Engineer: Let's start with the surface the binder covers. It lies towards the end of the target chain, mostly loops with a short stretch of helix, and it mixes hydrophobic side chains, cysteines and arginines. The target is an EGF-like domain-containing protein from Aspidochirotida, an order of sea cucumbers, and the sequence shown may be only one domain of it. The binder is a nanobody.

Target sequence: MICINTQGSFTCECDSDHSWVENQCVANPYRSDLRCGGGFIAPNGDVAICNKDGVFYCCSNANWCGNTIHHCICSGCINYRGFRR

Starting nanobody: EVQLVESGGGLVQPGGSLRLSCAASGFTFSDAVMAWFRQAPGKEREGVSGIDIFDGTAYYADSVKGRFTISSDNAKNTVYLQMNSLRPEDTAVYYCARMDFTEEGGHIRVTYEYWGKGTLVTVSS

Backbone model:
Amino acid sequence: MICINTQGSFTCECDSDHSWVENQCVANPYRSDLRCGGGFIAPNGDVAICNKDGVFYCCSNANWCGNTIHHCICSGCINYRGFRR
Amino acid sequence: EVQLVESGGGLVQPGGSLRLSCAASGFTFSDAVMAWFRQAPGKEREGVSGIDIFDGTAYYADSVKGRFTISSDNAKNTVYLQMNSLRPEDTAVYYCARMDFTEEGGHIRVTYEYWGKGTLVTVSS
């Protein structure tokens, strides 16, 4: 969301709720506390998901992001990377 | 009709080994994701291991990592669970299940609609 100039006019650092995309901080669709699913709102205003490009890419049926069997292949789990095909 | 038939359970001493088999029929096995669950008396059914048959990717619960190995034989439409270094806490009915999934907004929601009847594993002196 906010670029922070630390050493020059073109150096930006996003806070933990945003990611750097093409010269701007974009609000994440996932939460930094690894909560996901119903009852948890991401910085972008939507129901939180897990970061498919991060380590913890599955949402468990207990609303936690992770990468274990209990996050990715449990009943009610959501896998944001999908299964390779 | 989808059918899953588990076998290979039995009584074994602590530290022993067993191999469970799940014979599958009624669906395209080579595209499936298969899983083993277990349920001990008085406890909820819990996931133990899973395998994506398509690319061989295996998943393990932390409690069994390094002791259990999941594998498949596509020619026999069969999933195996090799259980080594068995402990009394591994005592349970073991179930084979086929993963079902739906796409929701570009992601996969996991369910299990098809289960075997289970095979009992008892780890005891």

Analyst: On the target, I69, H70 and C72 sit in helix, while Y57, N67, T68 and the run from I73 to R85 are mostly loop. I73, I78 and F83 offer hydrophobic surface, and R81, R84 and R85 bring positive charge. Residues are numbered sequentially along each chain, so nanobody positions don't follow an antibody scheme. Structures and rankings here are all computed; nobody has measured this binding.

Engineer: The first variant carries H107→M, in the long CDR3 loop. Predict the direction in which it shifts affinity for the target.

Analyst: Downward; predicted affinity drops, so the starting design remains the current lead. The substitution trades a polar aromatic ring for a flexible, hydrophobic chain. Neither version gives a binding pose that can be trusted, so the role of H107 is unclear and contacts can't explain the drop.

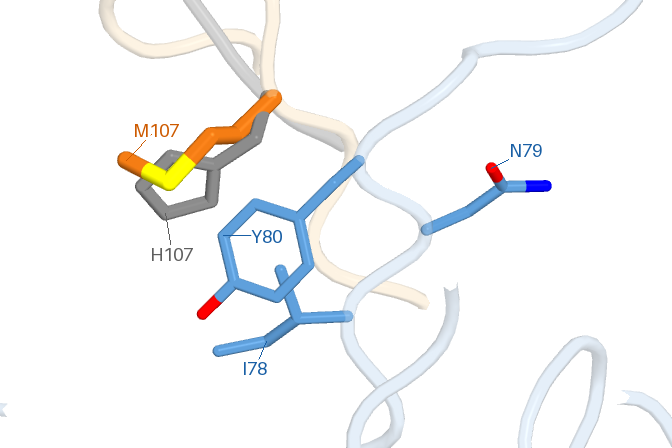
Close-up of H107→M, with the old side chain in gray, the new one in orange and target residues I78, N79 and Y80 in blue. Throughout, dashed lines are the polar contacts of just the one model drawn; the description keeps to bonds found in a majority of the models.

Engineer: Next is D55→T, in CDR2. What happens to binding of the target when the binder carries it?

Analyst: Binding probably deteriorates, by the model's ranking, and the lead stays as it was. D55 has a negative charge; threonine is neutral, though still polar. Giving up a negative charge near an arginine-rich surface could plausibly hurt, but that is only an inference: the pose is uncertain before and after, and no contact backs it up.

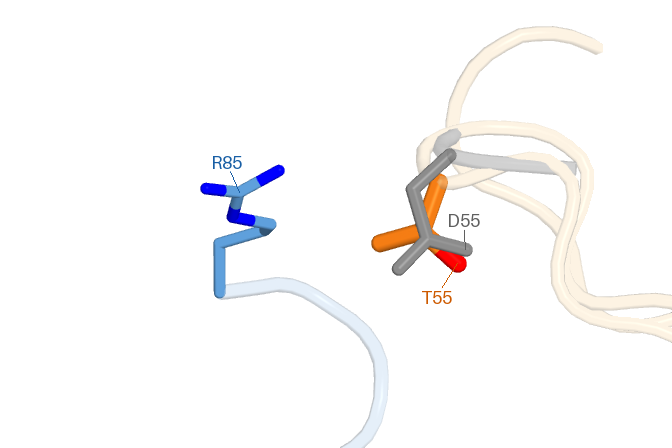
Close-up of D55→T, with the old binder laid onto the new pose and target residue R85 drawn.

Engineer: Now M99→F, near the start of CDR3. Quick sanity check: gain, loss, or wash?

Analyst: Gain, and a large one in the predictions. M99→F is carried forward in the new current lead. With M99 the placement is unsettled; with F99 there is a pose to read, and the new ring rests against the target's I73. An aromatic ring is a good match for a hydrophobic isoleucine, which may be part of the reason.

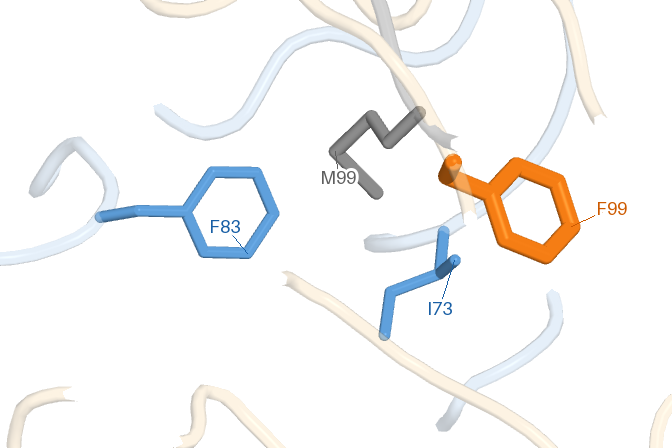
Close-up of M99→F with target residues I73 and F83.

Engineer: On that lead, take I108→S, further along CDR3. Will it let the binder engage the target more strongly?

Analyst: Yes, more strongly, as modelled, and S108 joins the current lead. I108 pairs backbone to backbone with the target's N79 and touches G82 and F83. S108 keeps all of that, and its side chain adds a hydrogen bond to the backbone of F83. Isoleucine's side chain can't form such a bond, so the hydroxyl is a likely contributor. The gain comes despite the loss of a hydrogen bond from the backbone of the binder's D31 to R85.

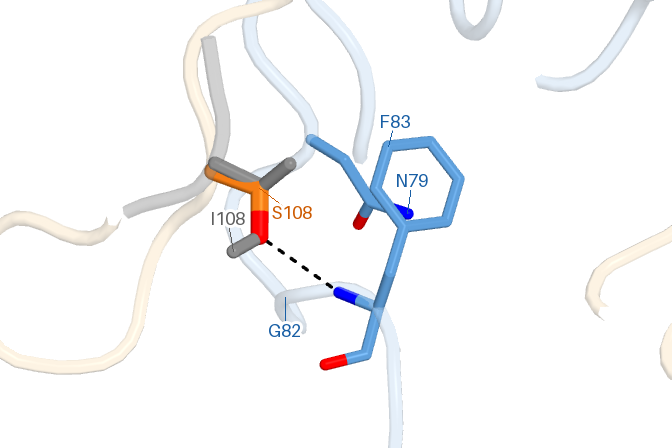
Close-up of I108→S with target residues N79, G82 and F83.

Engineer: V110→L stays within CDR3 and adds a little hydrophobic bulk. For binding to the target, is this variant an upgrade or a downgrade?

Analyst: Neither; the predictions call it a sideways move, and V110 stays in the lead. V110 touches C74 and F83 on the target, and its backbone pairs with G76 and C77. L110 keeps only the C74 contact, and the binder's H107 also lets go of I78. Those losses would suggest a drop, so the contacts don't explain the level result.

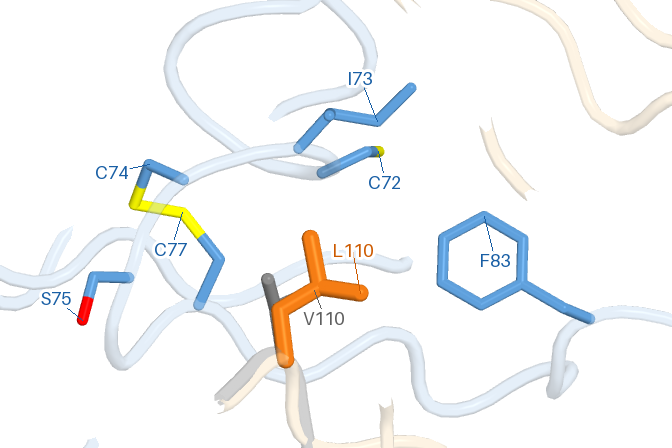
Close-up of V110→L with target residues C72, I73, C74, S75, C77 and F83.

Engineer: E113→Q removes a negative charge near the end of CDR3. Is this variant a stronger binder?

Analyst: No, it is predicted to bind about as well, so the lead doesn't change. E113 makes only marginal contact with the target's S75, and Q113 does the same. A position so lightly engaged probably has little influence. Elsewhere, the binder's E103 forms a salt bridge with R84, yet the ranking doesn't move.

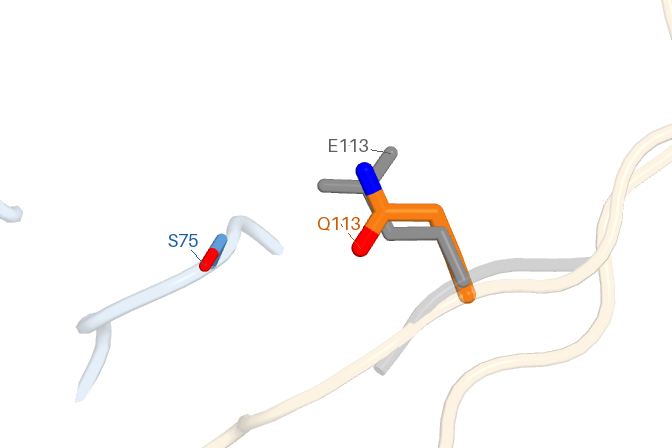
Close-up of E113→Q with target residue S75.

Engineer: Back to position 110, this time with an aromatic: V110→Y. Predict the direction in which it shifts affinity for the target.

Analyst: Downward; predicted affinity drops, and valine stays. Y110 reaches C74 and S75 but gives up F83 and the backbone pairing with G76 and C77. The binder's D52 also loses its hydrogen bond to the backbone of R84, and F54 loses R85, while D31 and E103 pick up contacts with R84. L110 loses the same backbone pairing without a drop, so that loss alone can't be the answer; tyrosine's larger size may be what fits poorly.

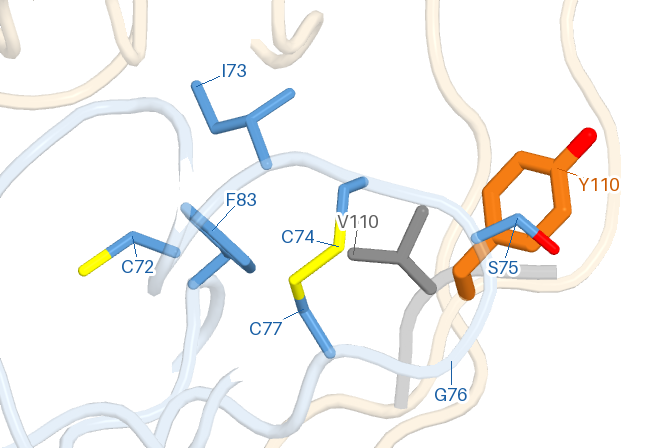
Close-up of V110→Y with target residues C72, I73, C74, S75, G76, C77 and F83.

Engineer: The next variant makes three CDR2 substitutions together: D52→F, F54→D and Y59→G. What happens to binding of the target?

Analyst: Binding probably deteriorates, by a large margin in the predictions, and none of the three is kept. In the lead, D52 touches F83 and its side chain hydrogen-bonds to the backbone of R84. F54 lies against R84 and R85. Y59 touches Y57, I69, C72, I73 and F83, and hydrogen-bonds to N79. In the variant no reliable pose remains. Glycine has no side chain to replace tyrosine's many contacts, which probably matters, but the three effects can't be separated here.

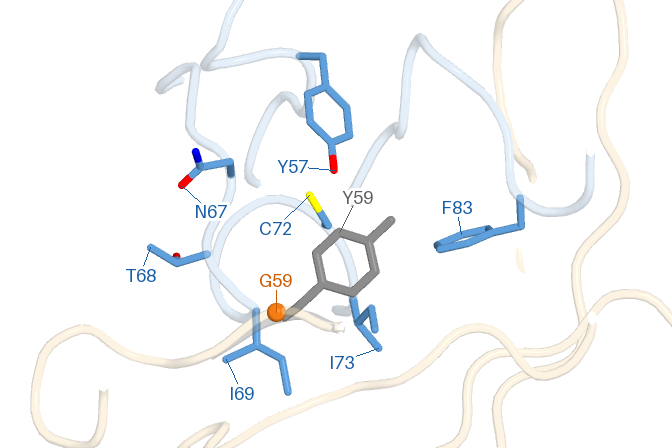
Close-up of Y59→G, with the variant laid onto the earlier design's pose and target residues Y57, N67, T68, I69, C72, I73 and F83 drawn.

Engineer: Over to CDR1, with V33→A. Gain, loss, or wash?

Analyst: Loss, and a large one as computed, so V33 stays in the lead. V33 sits against I73 and F83, two hydrophobic target residues. A33 still touches F83 but no longer I73. The likely reason is size: alanine offers less hydrophobic surface than valine.

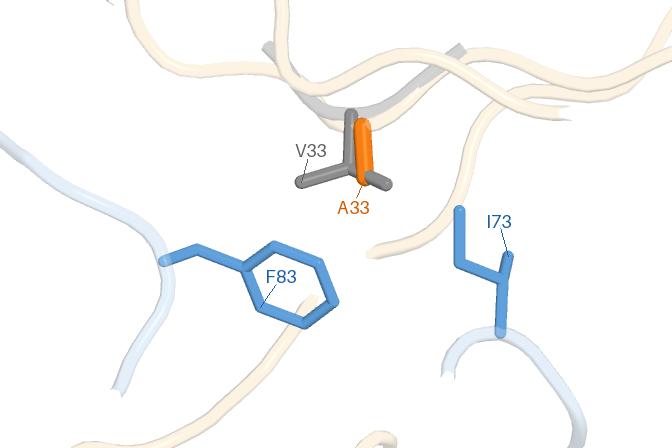
Close-up of V33→A with target residues I73 and F83.

Engineer: Another triple, all in CDR3: F101→T, H107→M and Y112→N. Will it let the binder engage the target more strongly?

Analyst: Yes, more strongly, according to the predictions, and all three substitutions enter the current lead. F101 touches F83; T101 does too, and adds a hydrogen bond to R84. M107 keeps the contacts H107 has with I78 and Y80. Neither Y112 nor N112 holds a steady target contact. Around them, E103 forms a salt bridge with R84, the backbone of D31 hydrogen-bonds to R84, and the hydrogen bond from Y59 moves from N79 to Y57. V110, however, loses its backbone pairing with G76 and C77.

Engineer: H107→M looked unfavorable by itself. Does this reverse that?

Analyst: Not on its own. The earlier test was in the starting design, and here M107 arrives with two companions. Threonine's ability to hydrogen-bond may help, but the predicted gain belongs to the set.

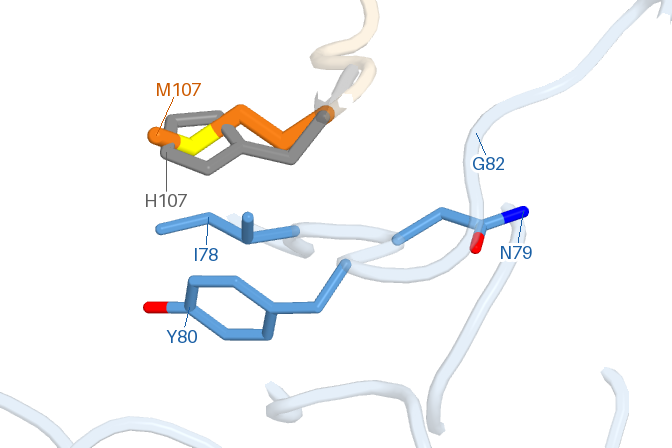
Close-up of H107→M in the triple variant with target residues I78, N79, Y80 and G82.

Engineer: S108→T adds a single methyl group and keeps the hydroxyl. For binding to the target, is that an upgrade or a downgrade?

Analyst: A downgrade, and a large one in the predictions; S108 stays. T108 retains the backbone pairing with N79, the side-chain hydrogen bond to the backbone of F83 and the contact with F83, and it also touches G82. The losses are elsewhere: D31 lets go of R84, and T101 loses its hydrogen bond to R84. Isoleucine, also bulkier than serine, ranks below it too, so added bulk may be unwelcome here. Still, the local contacts don't account for so large a drop.

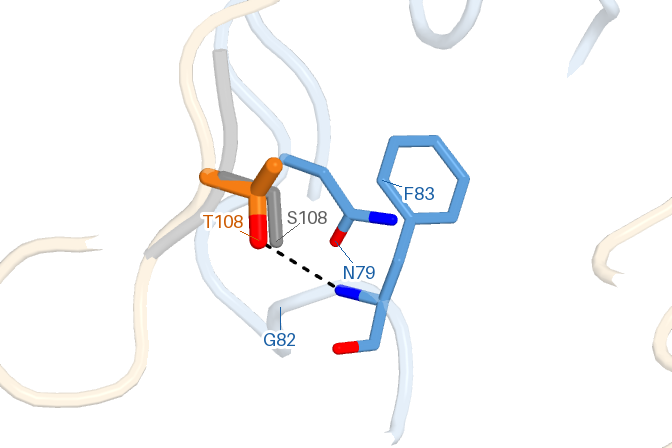
Close-up of S108→T with target residues N79, G82 and F83.

Engineer: Position 33 again, but larger this time: V33→F. Is this variant a stronger binder?

Analyst: No, it's predicted to be a much weaker binder, and the lead keeps V33. The valine's contacts with I73 and F83 are replaced by no dependable pose at all. Phenylalanine is hydrophobic too, so the likely problem is its size. Alanine also ranks far lower, which suggests that valine's intermediate size suits this spot.

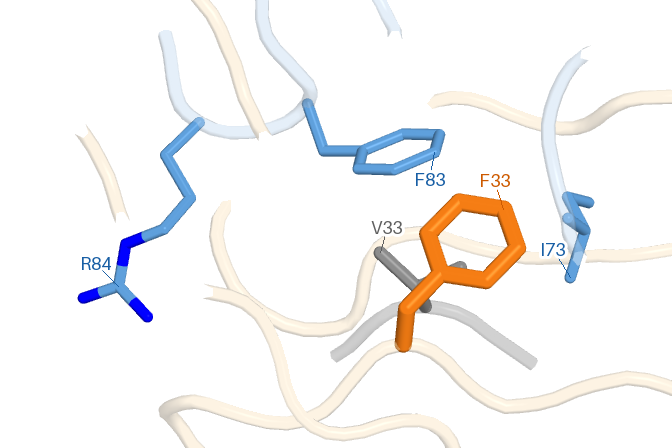
Close-up of V33→F with target residues I73, F83 and R84.

Engineer: E103→L swaps a charge for a hydrophobic chain. Predict the direction in which it shifts affinity for the target.

Analyst: Neither direction; predicted affinity is about unchanged, and E103 remains in the lead. E103 forms a salt bridge with the target's R84. L103 gives that up and instead touches G82 and R85, while D31 loses its contacts with R84 and S108 gains one with G82. New hydrophobic contact may be making up for the lost charge pairing.

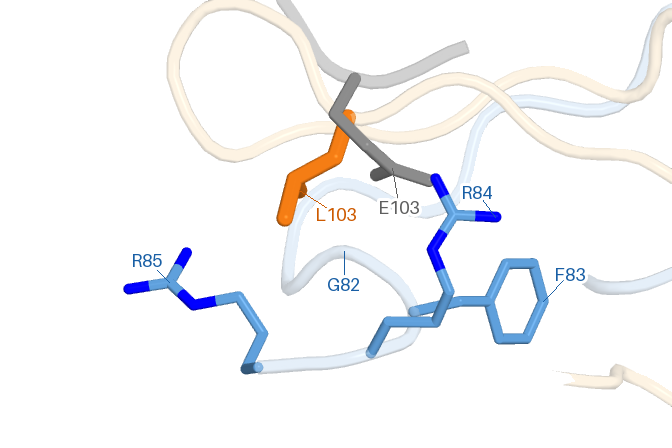
Close-up of E103→L with target residues G82, F83, R84 and R85.

Engineer: In CDR2, F54→W exchanges one aromatic for a larger one. What happens to binding of the target?

Analyst: Binding probably stays level, by the model's estimate, and the lead keeps F54. F54 lies against both R84 and R85; W54 touches only R84. Y59 also loses its hydrogen bond to Y57, and S108 gains contact with G82. Both side chains are aromatic and can sit favorably beside a positively charged arginine, which may be why little changes.

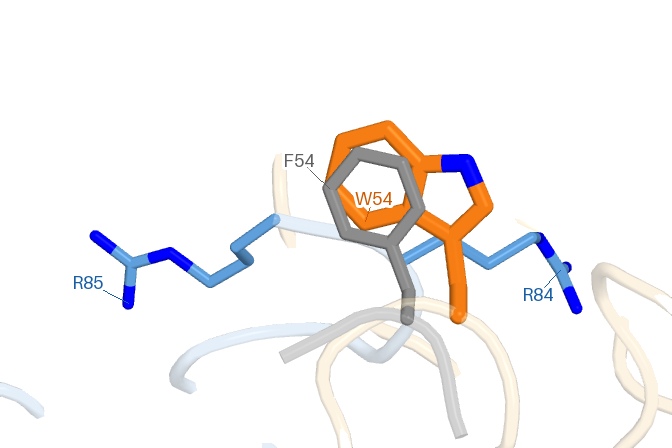
Close-up of F54→W with target residues R84 and R85.

Engineer: Y59→R puts a positive charge in CDR2. Gain, loss, or wash?

Analyst: Loss, again a large one as predicted, so Y59 stays. In the lead, Y59 hydrogen-bonds to Y57 and touches Y57, T68, I69, C72, I73 and F83. R59 keeps only F83. D31 gains a salt bridge with R84, D55 a hydrogen bond to the backbone of R85, and F99 a contact with C74, but D52 and F54 each lose a contact with the arginines. A charged side chain is probably a poor substitute for an aromatic one on this largely hydrophobic patch.

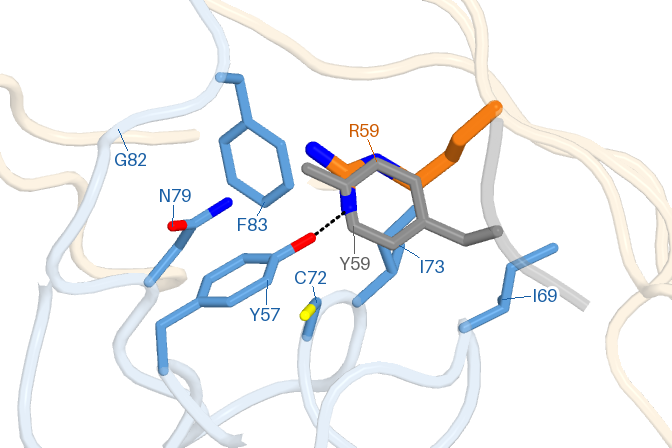
Close-up of Y59→R with target residues Y57, I69, C72, I73, N79, G82 and F83.

Engineer: Then Y59→L, which is hydrophobic and uncharged. Will it let the binder engage the target more strongly?

Analyst: No, less strongly, in the predictions, and tyrosine stays in the lead. L59 holds on to I69, C72 and I73 but loses Y57, T68 and F83, along with the hydrogen bond to Y57. S108 gains contact with G82. Leucine keeps the hydrophobic character but has neither the ring nor the hydroxyl, which probably explains the shortfall.

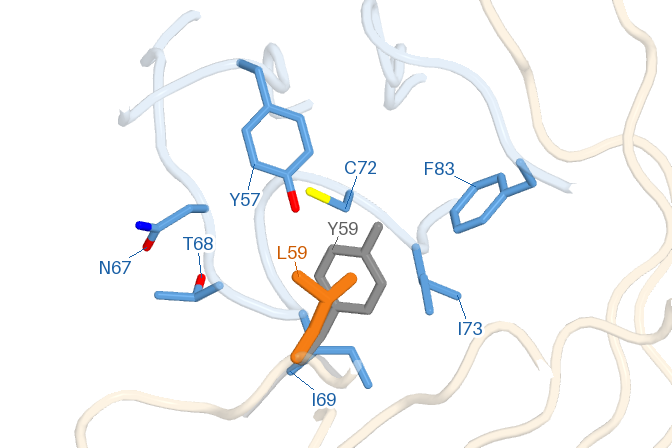
Close-up of Y59→L with target residues Y57, N67, T68, I69, C72, I73 and F83.

Engineer: Returning to position 54, F54→L removes the ring but stays hydrophobic. Is it an upgrade or a downgrade?

Analyst: A downgrade, as modelled, so F54 stays. L54 touches R84 but not R85, and D31 loses both its backbone hydrogen bond to R84 and its packing there. S108 gains G82. W54 gives up R85 as well and yet holds level, so the missing aromatic ring is a likelier reason than the R85 contact.

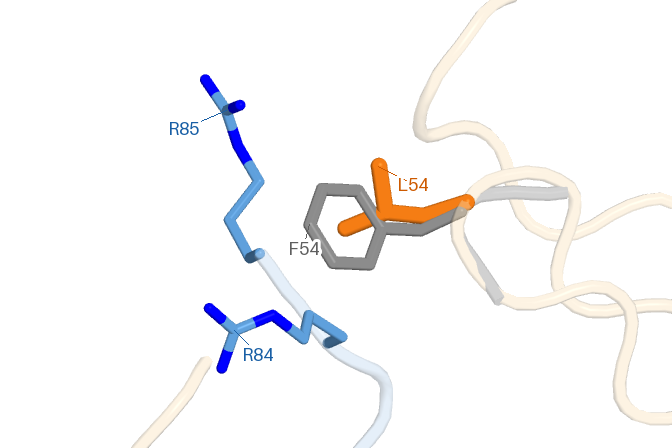
Close-up of F54→L with target residues R84 and R85.

Engineer: And F54→Q, polar and without a ring. Is this variant a stronger binder?

Analyst: No, it's a weaker binder by prediction, and the current lead stands. Like L54, Q54 touches R84 and misses R85. The hydrogen bond from Y59 switches from Y57 to N79, and S108 gains G82. Glutamine's polarity doesn't make up for the lost ring, which fits the same inference.

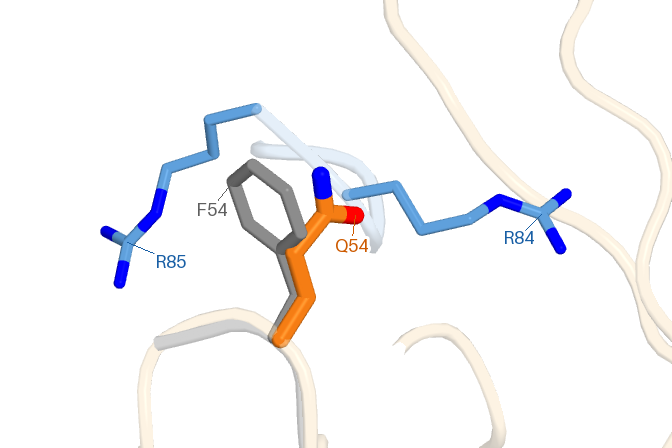
Close-up of F54→Q with target residues R84 and R85.

Engineer: So which design comes out best overall?

Analyst: The lead set by the CDR3 triple. It carries M99→F, F101→T, H107→M, I108→S and Y112→N, and it is predicted to bind far better than the starting design, with a confidently modelled interface.

Best design: EVQLVESGGGLVQPGGSLRLSCAASGFTFSDAVMAWFRQAPGKEREGVSGIDIFDGTAYYADSVKGRFTISSDNAKNTVYLQMNSLRPEDTAVYYCARFDTTEEGGMSRVTNEYWGKGTLVTVSS

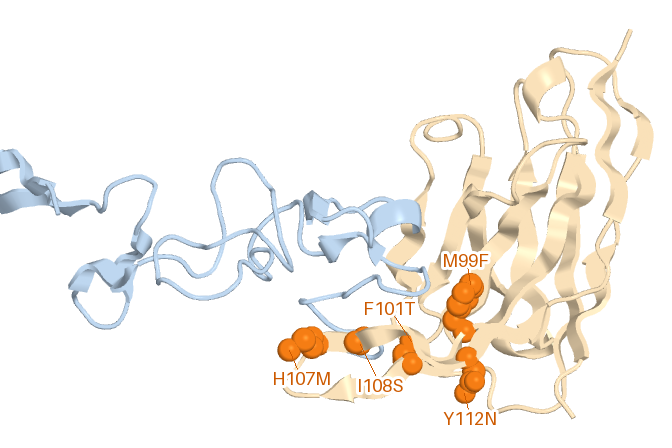
The whole final complex, with the target in pale blue, the binder in pale orange and the side chains that differ from the start as orange spheres.

Engineer: What does this target want from a binder?

Analyst: The predictions favor a hydrophobic core flanked by groups that suit arginine. Position 59 wants tyrosine, whose ring and hydroxyl serve the patch from Y57 to I73 and F83; leucine falls short and arginine does much worse. Position 33 wants valine, since both smaller alanine and larger phenylalanine cost a great deal. Position 99 favors phenylalanine over methionine, against I73.

Towards R84 and R85, position 54 wants an aromatic: phenylalanine and tryptophan rank alike, while leucine and glutamine fall behind. Position 103 is more tolerant, taking either glutamate or leucine. D52 contacts F83 and the backbone of R84, but it is changed only within a failing triple, so its own importance is unproven.

In CDR3, position 108 wants serine, small and able to hydrogen-bond to the backbone of F83; avoid extra bulk there. Position 110 accepts valine or leucine but not tyrosine. T101, M107 and N112 are favored as a set, with no way to rank them individually. Whether any of this holds for real binding is still to be tested.